# Designing a nanobody against a C40 family peptidase

The target is a C40 family peptidase from Pseudemcibacter aquimaris, possibly one domain of a larger protein. Its site combines two helical stretches, one bearing a tryptophan and the other a run of arginine, serine and leucine, with nearby loops.

Target sequence: MQNRDDIIMAARSWLGRPWRHQGRSSTGIDCAGLVVLVARSLGLADHDVSGYRRTPHAGRFVAAFREAMEEIRIADLKTGDVILFADGTSPCHVAFYAAGEDQPRIIHAHALRRKVVEEIYTADWQKKAIHAFRFYGVAD

Starting nanobody, a 112-residue VHH: EVQLVESGGGLVQAGGSLRLSCVASGINIEDEAIAWYRQPPGNERDWVATIQGGLINYADSVKGRFTVSRDNAKNTLYLQMNSLEPEDTATYYCWDLFTNIWGQGTLVTVSS

The predicted pose of the binder on its target:
């Protein structure tokens, strides 16, 4: 059974790496793709489930996460959880949450920045958070 | 076209060792994230190990017994399996996480 630190170590192993095009990807898929890749890399995703898609539509984006993960309250975030953000008019951005020593951080892929980054989970990001999710089968 | 071909499976006694190979074409294995999975008879596929960049993660059931390595010149991923147990009996697959391509598998049978 993987623990929460394993999730964040896996996410951090992608830092700085360009998002690799699998032929056809949209901006929203890059952020969700990181979550899919981390889950796959740790055996946390059912390989027979097709709920993880590279190009989720806005409404299907939330539904895909609800199918694959436990939805939790944003107040209950722990290291290794996933946050869904509103991006202006569309809820199409996700990041991993990591508890820091002083401040919490997020790890996510930006299509426009074309790489995986880690940054402080600022008040501005917190205001955009609309849903939170936790992988099944993760030890505390 | 991306292809992954596993080989090296066979019959081995409990306590024995075996090395599996996964030869890749159409991708550069150095740049990929590739996992080993296994499917025991009559069961679903179970995650074994993943290599991505410099990070290797193992399932608890194989830690300390199995080792992943790669040979970039041969574009090949290896799974070294030591201290094999009957419960390691399965068809072993490699899986490229980026392309979602699976190999055809290689059967490992561990006899008591």
């Amino acid at each position: 059974m993987q623990n929460r630190d394993d999730i964040i170590m896996a996410a951090r192993s992608w830092l700085g790496r360009p998002w690799r095009h699998q032929g056809r990807s949209s901006t929203g898929i890059d952020c969700a793709g990181l979550v899919v890749l981390v889950a796959r890399s740790l055996g946390l995703a059912d390989h027979d489930v097709s709920g993880y898609r590279r190009t989720p539509h806005a409404g299907r984006f939330v539904a895909a996460f609800r199918e694959a993960m436990e939805e939790i309250r944003i107040a209950d975030l722990k290291t290794g959880d996933v946050i869904l953000f509103a991006d202006g008019t569309s809820p199409c951005h996700v990041a991993f949450y990591a508890a820091g020593e002083d401040q919490p951080r997020i790890i996510h892929a930006h299509a426009l920045r074309r790489k995986v980054v880690e940054e402080i989970y600022t008040a501005d990001w917190q205001k955009k958070a609309i849903h939170a999710f936790r992988f099944y089968g993760v030890a505390d | 076209e991306v292809q992954l071909v596993e080989s090296g499976g066979g019959l081995v006694q409990a306590g024995g060792s075996l090395r599996l190979s996964c030869v890749a074409s159409g991708i550069n294995i150095e740049d990929e994230a590739i996992a080993w999975y296994r499917q025991p008879p009559g069961n679903e596929r179970d995650w074994v190990a993943t290599i991505q960049g410099g990070l290797i993660n193992y399932a608890d059931s194989v830690k300390g017994r199995f080792t992943v390595s790669r040979d970039n010149a041969k574009n090949t991923l290896y799974l070294q399996m030591n201290s094999l147990e009957p419960e390691d009996t399965a068809t072993y697959y490699c899986w490229d996480l980026f392309t979602n391509i699976w190999g055809q598998g290689t059967l490992v049978t561990v006899s008591s």

Every structure and binding effect described here is computed, and none is measured. Numbering runs sequentially along each chain rather than following an antibody scheme. Each design is made from, and compared with, the running best, initially the starting nanobody.

## The CDR2 contact with the helices

What happens when the nanobody takes Gln52Ile in CDR2 and Leu97Ile in CDR3? Predicted affinity decreases sharply. Gln52 originally lies against the target's Trp14 and hydrogen-bonds to it, to Ser13 and to the Ala10 backbone, while Leu97 rests on the target's Arg40 and Ser41. The variant cannot be placed reliably, and the two effects cannot be separated.

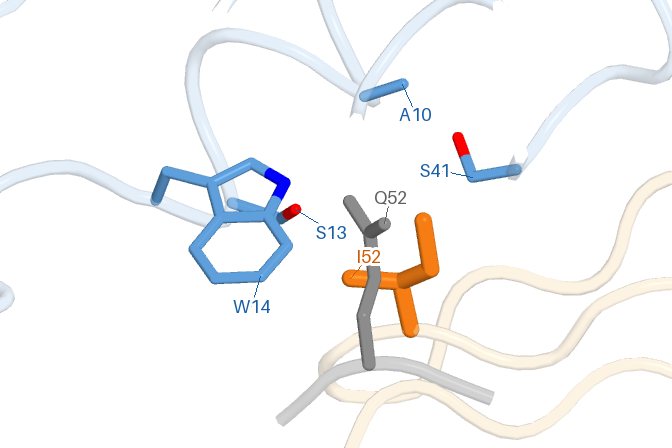
Gln52Ile is shown near the target's Ala10, Ser13, Trp14 and Ser41, with the old side chain gray, the new one orange and target residues blue. Throughout, dashed lines are the polar contacts of just the one model drawn; only those that persist from model to model count as bonds in the text.

How does Gln52Ile fare alone? It is expected to hurt badly, again leaving no trustworthy binding arrangement. Isoleucine cannot make glutamine's side-chain hydrogen bonds, and in this background nothing seems to compensate.

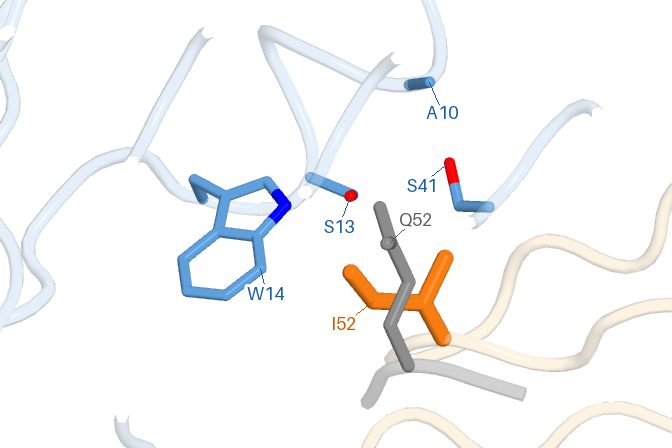
Gln52Ile is shown with the target's Ala10, Ser13, Trp14 and Ser41.

What does Asn57Leu, further along CDR2, do? It is predicted to strengthen binding. Asparagine touches the target's Leu42, and leucine keeps that contact while also reaching Asp6. A nonpolar side chain plausibly makes a better neighbor for Leu42.

The nanobody also shifts, bringing its Tyr37 against the target's Gly43 and its Phe98 against Ser26. Its Gln52 loses the hydrogen bond to the target's Trp14, and its Asp60 loses one to the Met1 backbone. The gain may therefore be more than local. This design becomes the running best.

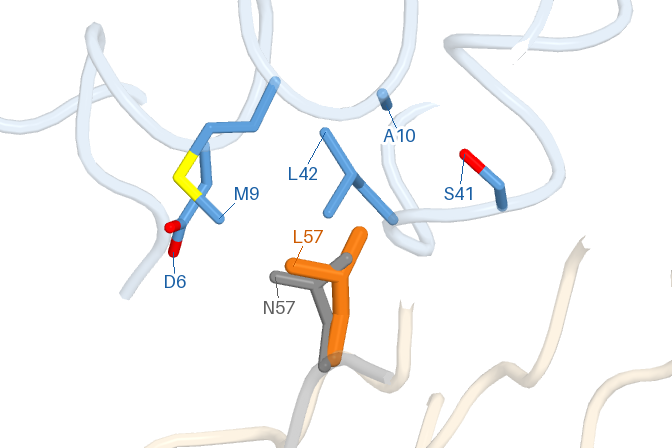
Asn57Leu is shown among the target's Asp6, Met9, Ala10, Ser41 and Leu42.

## CDR3 and the flanking contacts

How does the CDR3 pair Leu97Ile and Phe98Tyr perform? Predicted affinity decreases. Ile97 retains leucine's contacts with the target's Arg40 and Ser41, including a backbone hydrogen bond to Arg40, and adds Leu37. Tyr98 stays against the target's Trp14 and Leu37 but gives up phenylalanine's contacts with Arg17 and Ser26. The nanobody's Tyr37 also leaves the target's Gly43, and its Gln52 loses the bond to the Ala10 backbone. These losses may outweigh the gain, though neither change can be singled out.

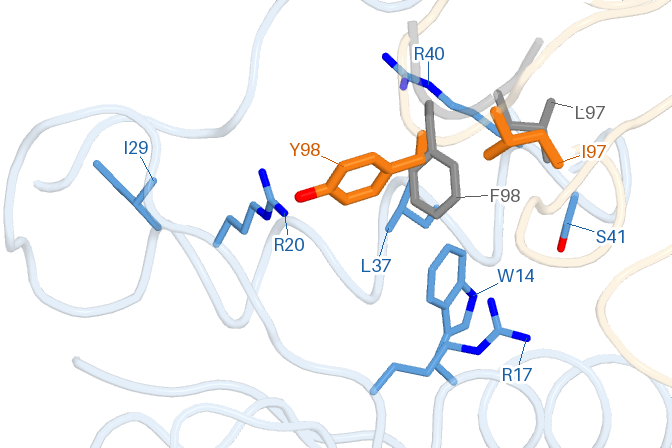
Leu97Ile and Phe98Tyr are shown with the target's Trp14, Arg17, Leu37, Arg40 and Ser41.

What about Leu55Pro in CDR2? This change is expected to hurt. Both side chains touch the target's Met9, so the contacts offer no explanation. Proline's ring restricts the backbone and may suit this loop less well.

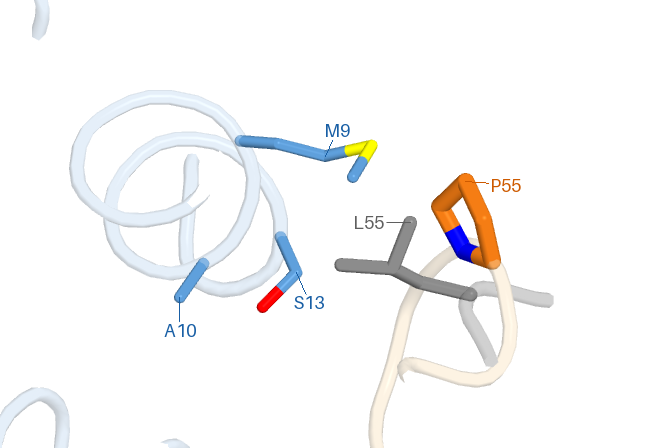
Leu55Pro is shown beside the target's Met9, Ala10 and Ser13.

What follows from Asn100Phe in CDR3? It is predicted to weaken binding greatly. Asparagine only grazes the target's Arg40, and with phenylalanine no dependable complex emerges. So faint an original contact leaves the size of the loss unexplained.

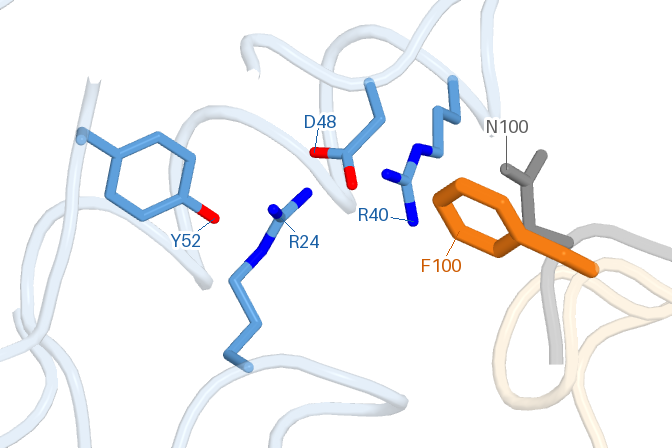
Asn100Phe is shown with the target's Arg24, Arg40, Asp48 and Tyr52.

What is the effect of Leu97Met in CDR3? Predicted affinity falls. Methionine preserves the backbone hydrogen bond to the target's Arg40 and still lies against Arg40 and Ser41, but the nanobody's Tyr37 loses touch with the target's Gly43. A flexible, unbranched chain may seat the nanobody less snugly than leucine does.

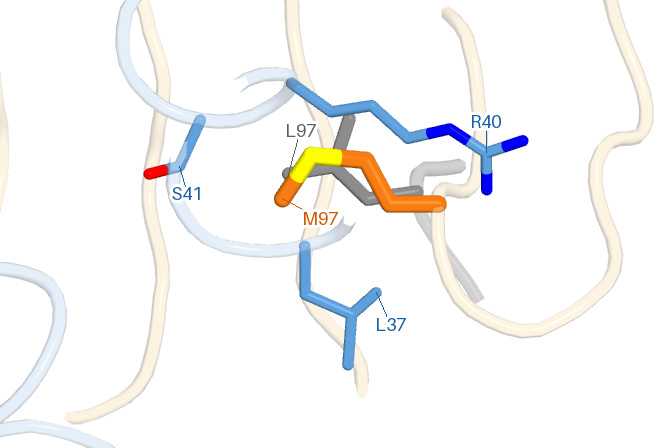
Leu97Met is shown against the target's Leu37, Arg40 and Ser41.

## Around the target's Ser41 and Trp14

How do Leu57Asp in CDR2 and Phe98Thr in CDR3 fare together? They are expected to hurt severely, and the nanobody's placement becomes uncertain. Aspartate puts a negative charge where leucine meets the target's Leu42 and acidic Asp6. Threonine is much smaller than the ring that spans the target's Trp14, Arg17, Ser26 and Leu37. Repulsion, lost packing or both could be responsible.

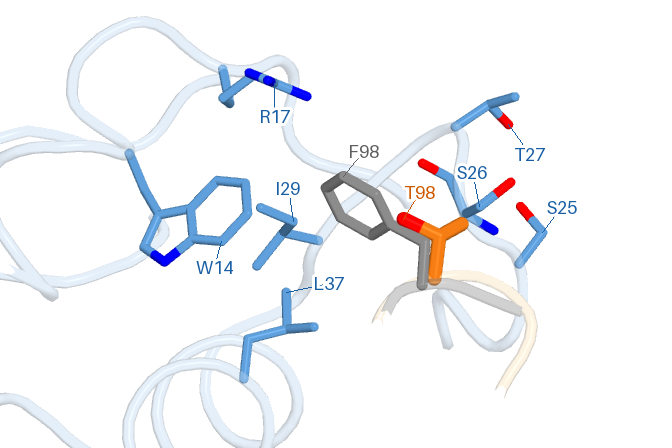
Phe98Thr, with the variant laid onto the earlier design's pose, is shown near the target's Trp14, Arg17, Ser26 and Leu37.

What comes of Thr50Ser with Leu57Tyr, both in CDR2? Predicted affinity drops steeply, with no credible arrangement to inspect. Thr50 sits against the target's Ser41 and hydrogen-bonds to its backbone, and serine keeps the hydroxyl but lacks the methyl group. Tyrosine might crowd leucine's place beside the target's Asp6 and Leu42. The share of each is unknown.

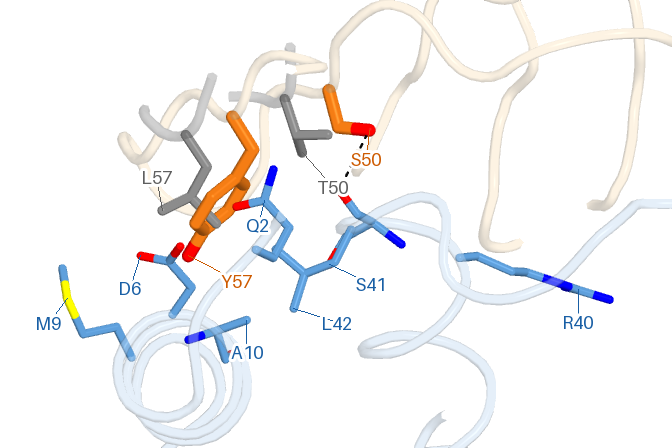
Thr50Ser and Leu57Tyr are shown with the target's Asp6, Met9, Ser41 and Leu42.

How does Leu97Thr in CDR3 turn out? It is predicted to weaken binding substantially, and the modelled complex is unreliable. Shorter and more polar than leucine, threonine probably covers the target's Arg40 and Ser41 poorly.

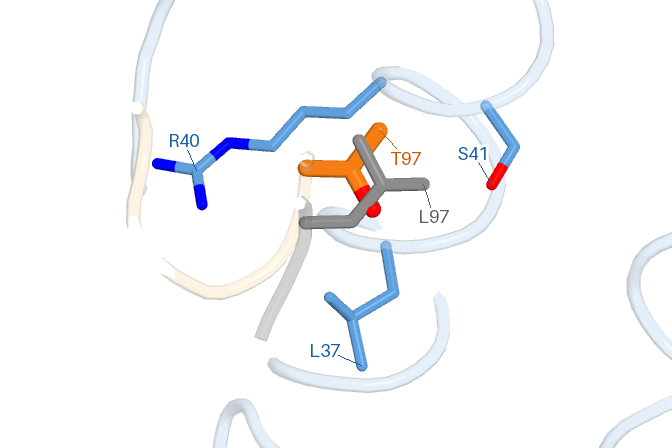
Leu97Thr is shown by the target's Leu37, Arg40 and Ser41.

What does Thr50Asn in CDR2 bring? It is expected to hurt a great deal, leaving the nanobody without a well-defined position. Asparagine can form hydrogen bonds, but its amide differs in reach and shape from threonine's hydroxyl and methyl. The fit against the target's Ser41 seems to need more than polarity.

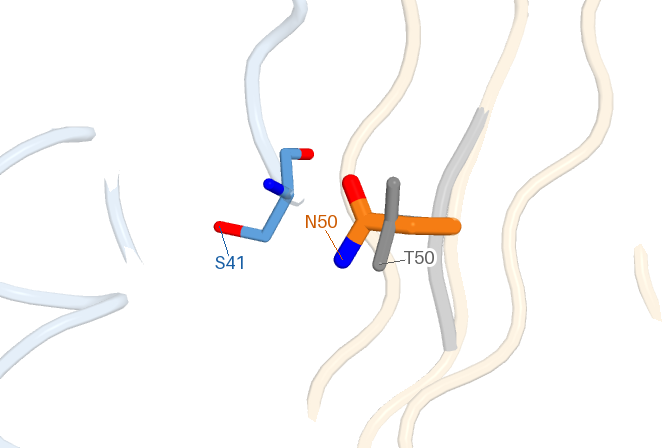
Thr50Asn, with the variant laid onto the earlier design's pose, is shown beside the target's Ser41.

What happens with Ala33Trp in CDR1? Predicted affinity decreases sharply, and no convincing complex is found. Alanine's lone methyl group already reaches the target's Trp14, so there is probably little room for an indole ring.

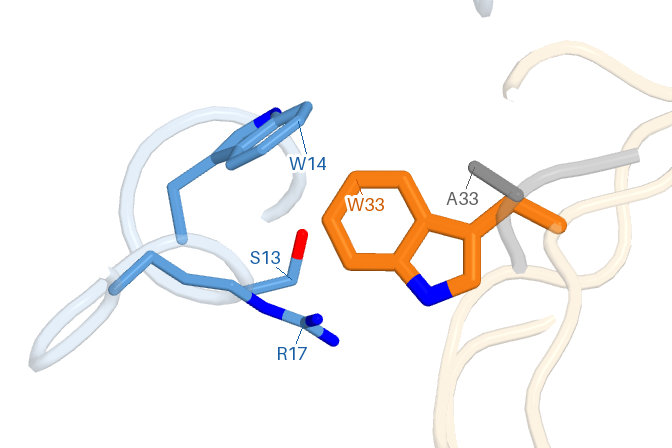
Ala33Trp is shown with the target's Ser13, Trp14 and Arg17.

## The surfaces by the target's Arg40 and Leu37

How do Trp95Gln and Asn100Trp in CDR3 behave as a pair? They are predicted to weaken binding. Gln95 forms a hydrogen bond to the target's Arg40 where tryptophan lay against it, and Trp100 turns asparagine's glancing contact into packing with Arg40 and Asp46. The nanobody's Gln52 gains a hydrogen bond to the target's Ser41, and its Leu55 reaches Ala10.

However, the nanobody's Tyr37 loses both its hydrogen bond to the target's Arg40 backbone and its contact with Gly43. The new contacts apparently do not repay what is lost. Since tryptophan can be placed at position 100 here, bulk alone is a doubtful explanation for the Asn100Phe result.

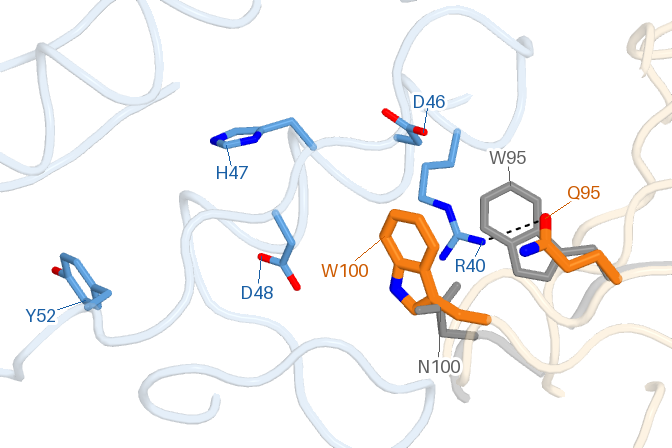
Trp95Gln and Asn100Trp are shown near the target's Arg40, Asp46 and His47.

What about Leu97Tyr in CDR3? It is expected to hurt heavily, with no reliable placement on the target. A long, rigid ring may not fit where leucine meets the target's Arg40 and Ser41. With the methionine and threonine results, this suggests a space that is selective for shape.

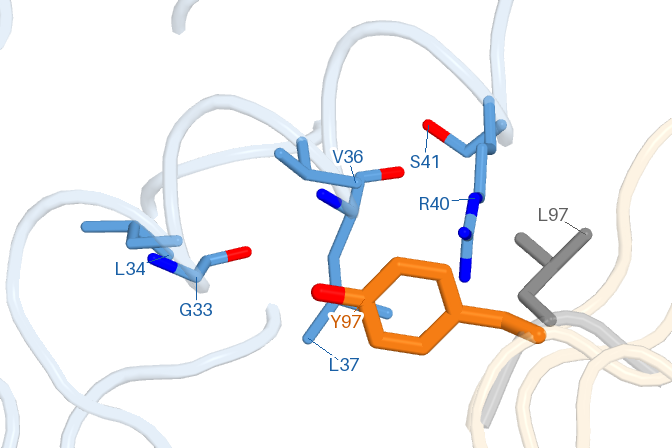
Leu97Tyr, with the variant laid onto the earlier design's pose, is shown near the target's Val36, Leu37, Arg40 and Ser41.

What results from Gln52Ile in CDR2 with Phe98Gln in CDR3? Predicted affinity increases. Ile52 gives up glutamine's hydrogen bonds to the target's Ser13 and Ala10 backbone and instead nestles against Ser13 and Trp14. Gln98 keeps phenylalanine's contacts with the target's Trp14 and Leu37, drops Arg17 and Ser26, and adds a backbone hydrogen bond to Gln22. The nanobody's Tyr37 gains a hydrogen bond to the target's Gly43 backbone. Both changes are carried forward.

Gln52Ile is expected to hurt badly in the starting nanobody, so context seems to matter. Leu57, Gln98 or both may let isoleucine fit, but neither change in this pair can take the credit alone.

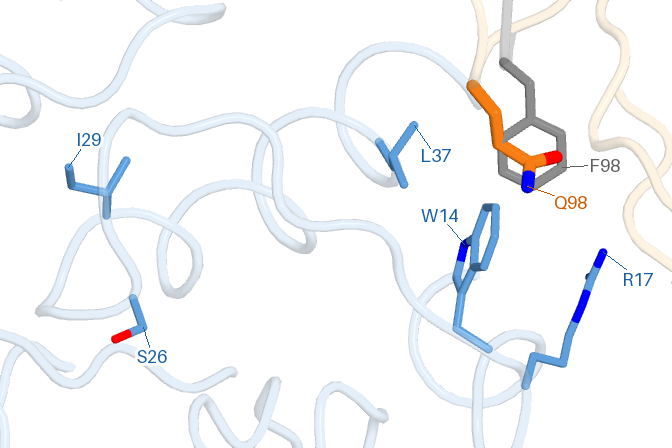
Phe98Gln is shown with the target's Trp14, Arg17, Ser26 and Leu37.

## The whole interface

The best design overall carries Gln52Ile, Asn57Leu and Phe98Gln. It is predicted to bind far more strongly than the starting nanobody, with moderate confidence in the modelled interface.

Final sequence: EVQLVESGGGLVQAGGSLRLSCVASGINIEDEAIAWYRQPPGNERDWVATIIGGLILYADSVKGRFTVSRDNAKNTLYLQMNSLEPEDTATYYCWDLQTNIWGQGTLVTVSS

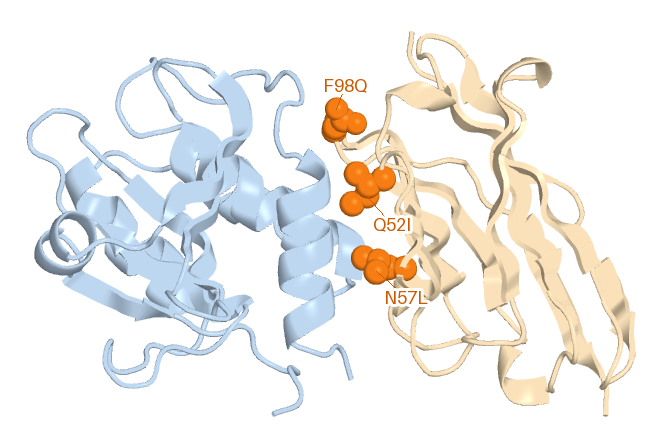
The final complex is shown with the target pale blue, the nanobody pale orange and side chains that differ from the start as orange spheres.

The predictions favor a binder that closely follows the target's Arg40 to Gly43 stretch. On the nanobody, that means leucine at 97, the small hydroxyl-bearing threonine at 50, and nonpolar leucine at 57 beside the target's Leu42. The nanobody's Trp47, Trp95 and Tyr37 add aromatic cover. Tyr37 is never changed itself, but its contact with the target's Gly43 disappears in several designs with lower predicted affinity.

Around the target's Trp14, the predictions favor a small alanine at nanobody position 33 and the pairing of Ile52 with Gln98, alongside Leu57. Leu55 covers the target's nearby Met9 and Ser13.

They disfavor tryptophan at nanobody position 33, asparagine at 50, proline at 55, phenylalanine at 100, and methionine, threonine or tyrosine at 97. Aspartate and tyrosine at 57 are suspect too, though each is tried only with another change. Positions 52 and 98 are best judged together with their surroundings.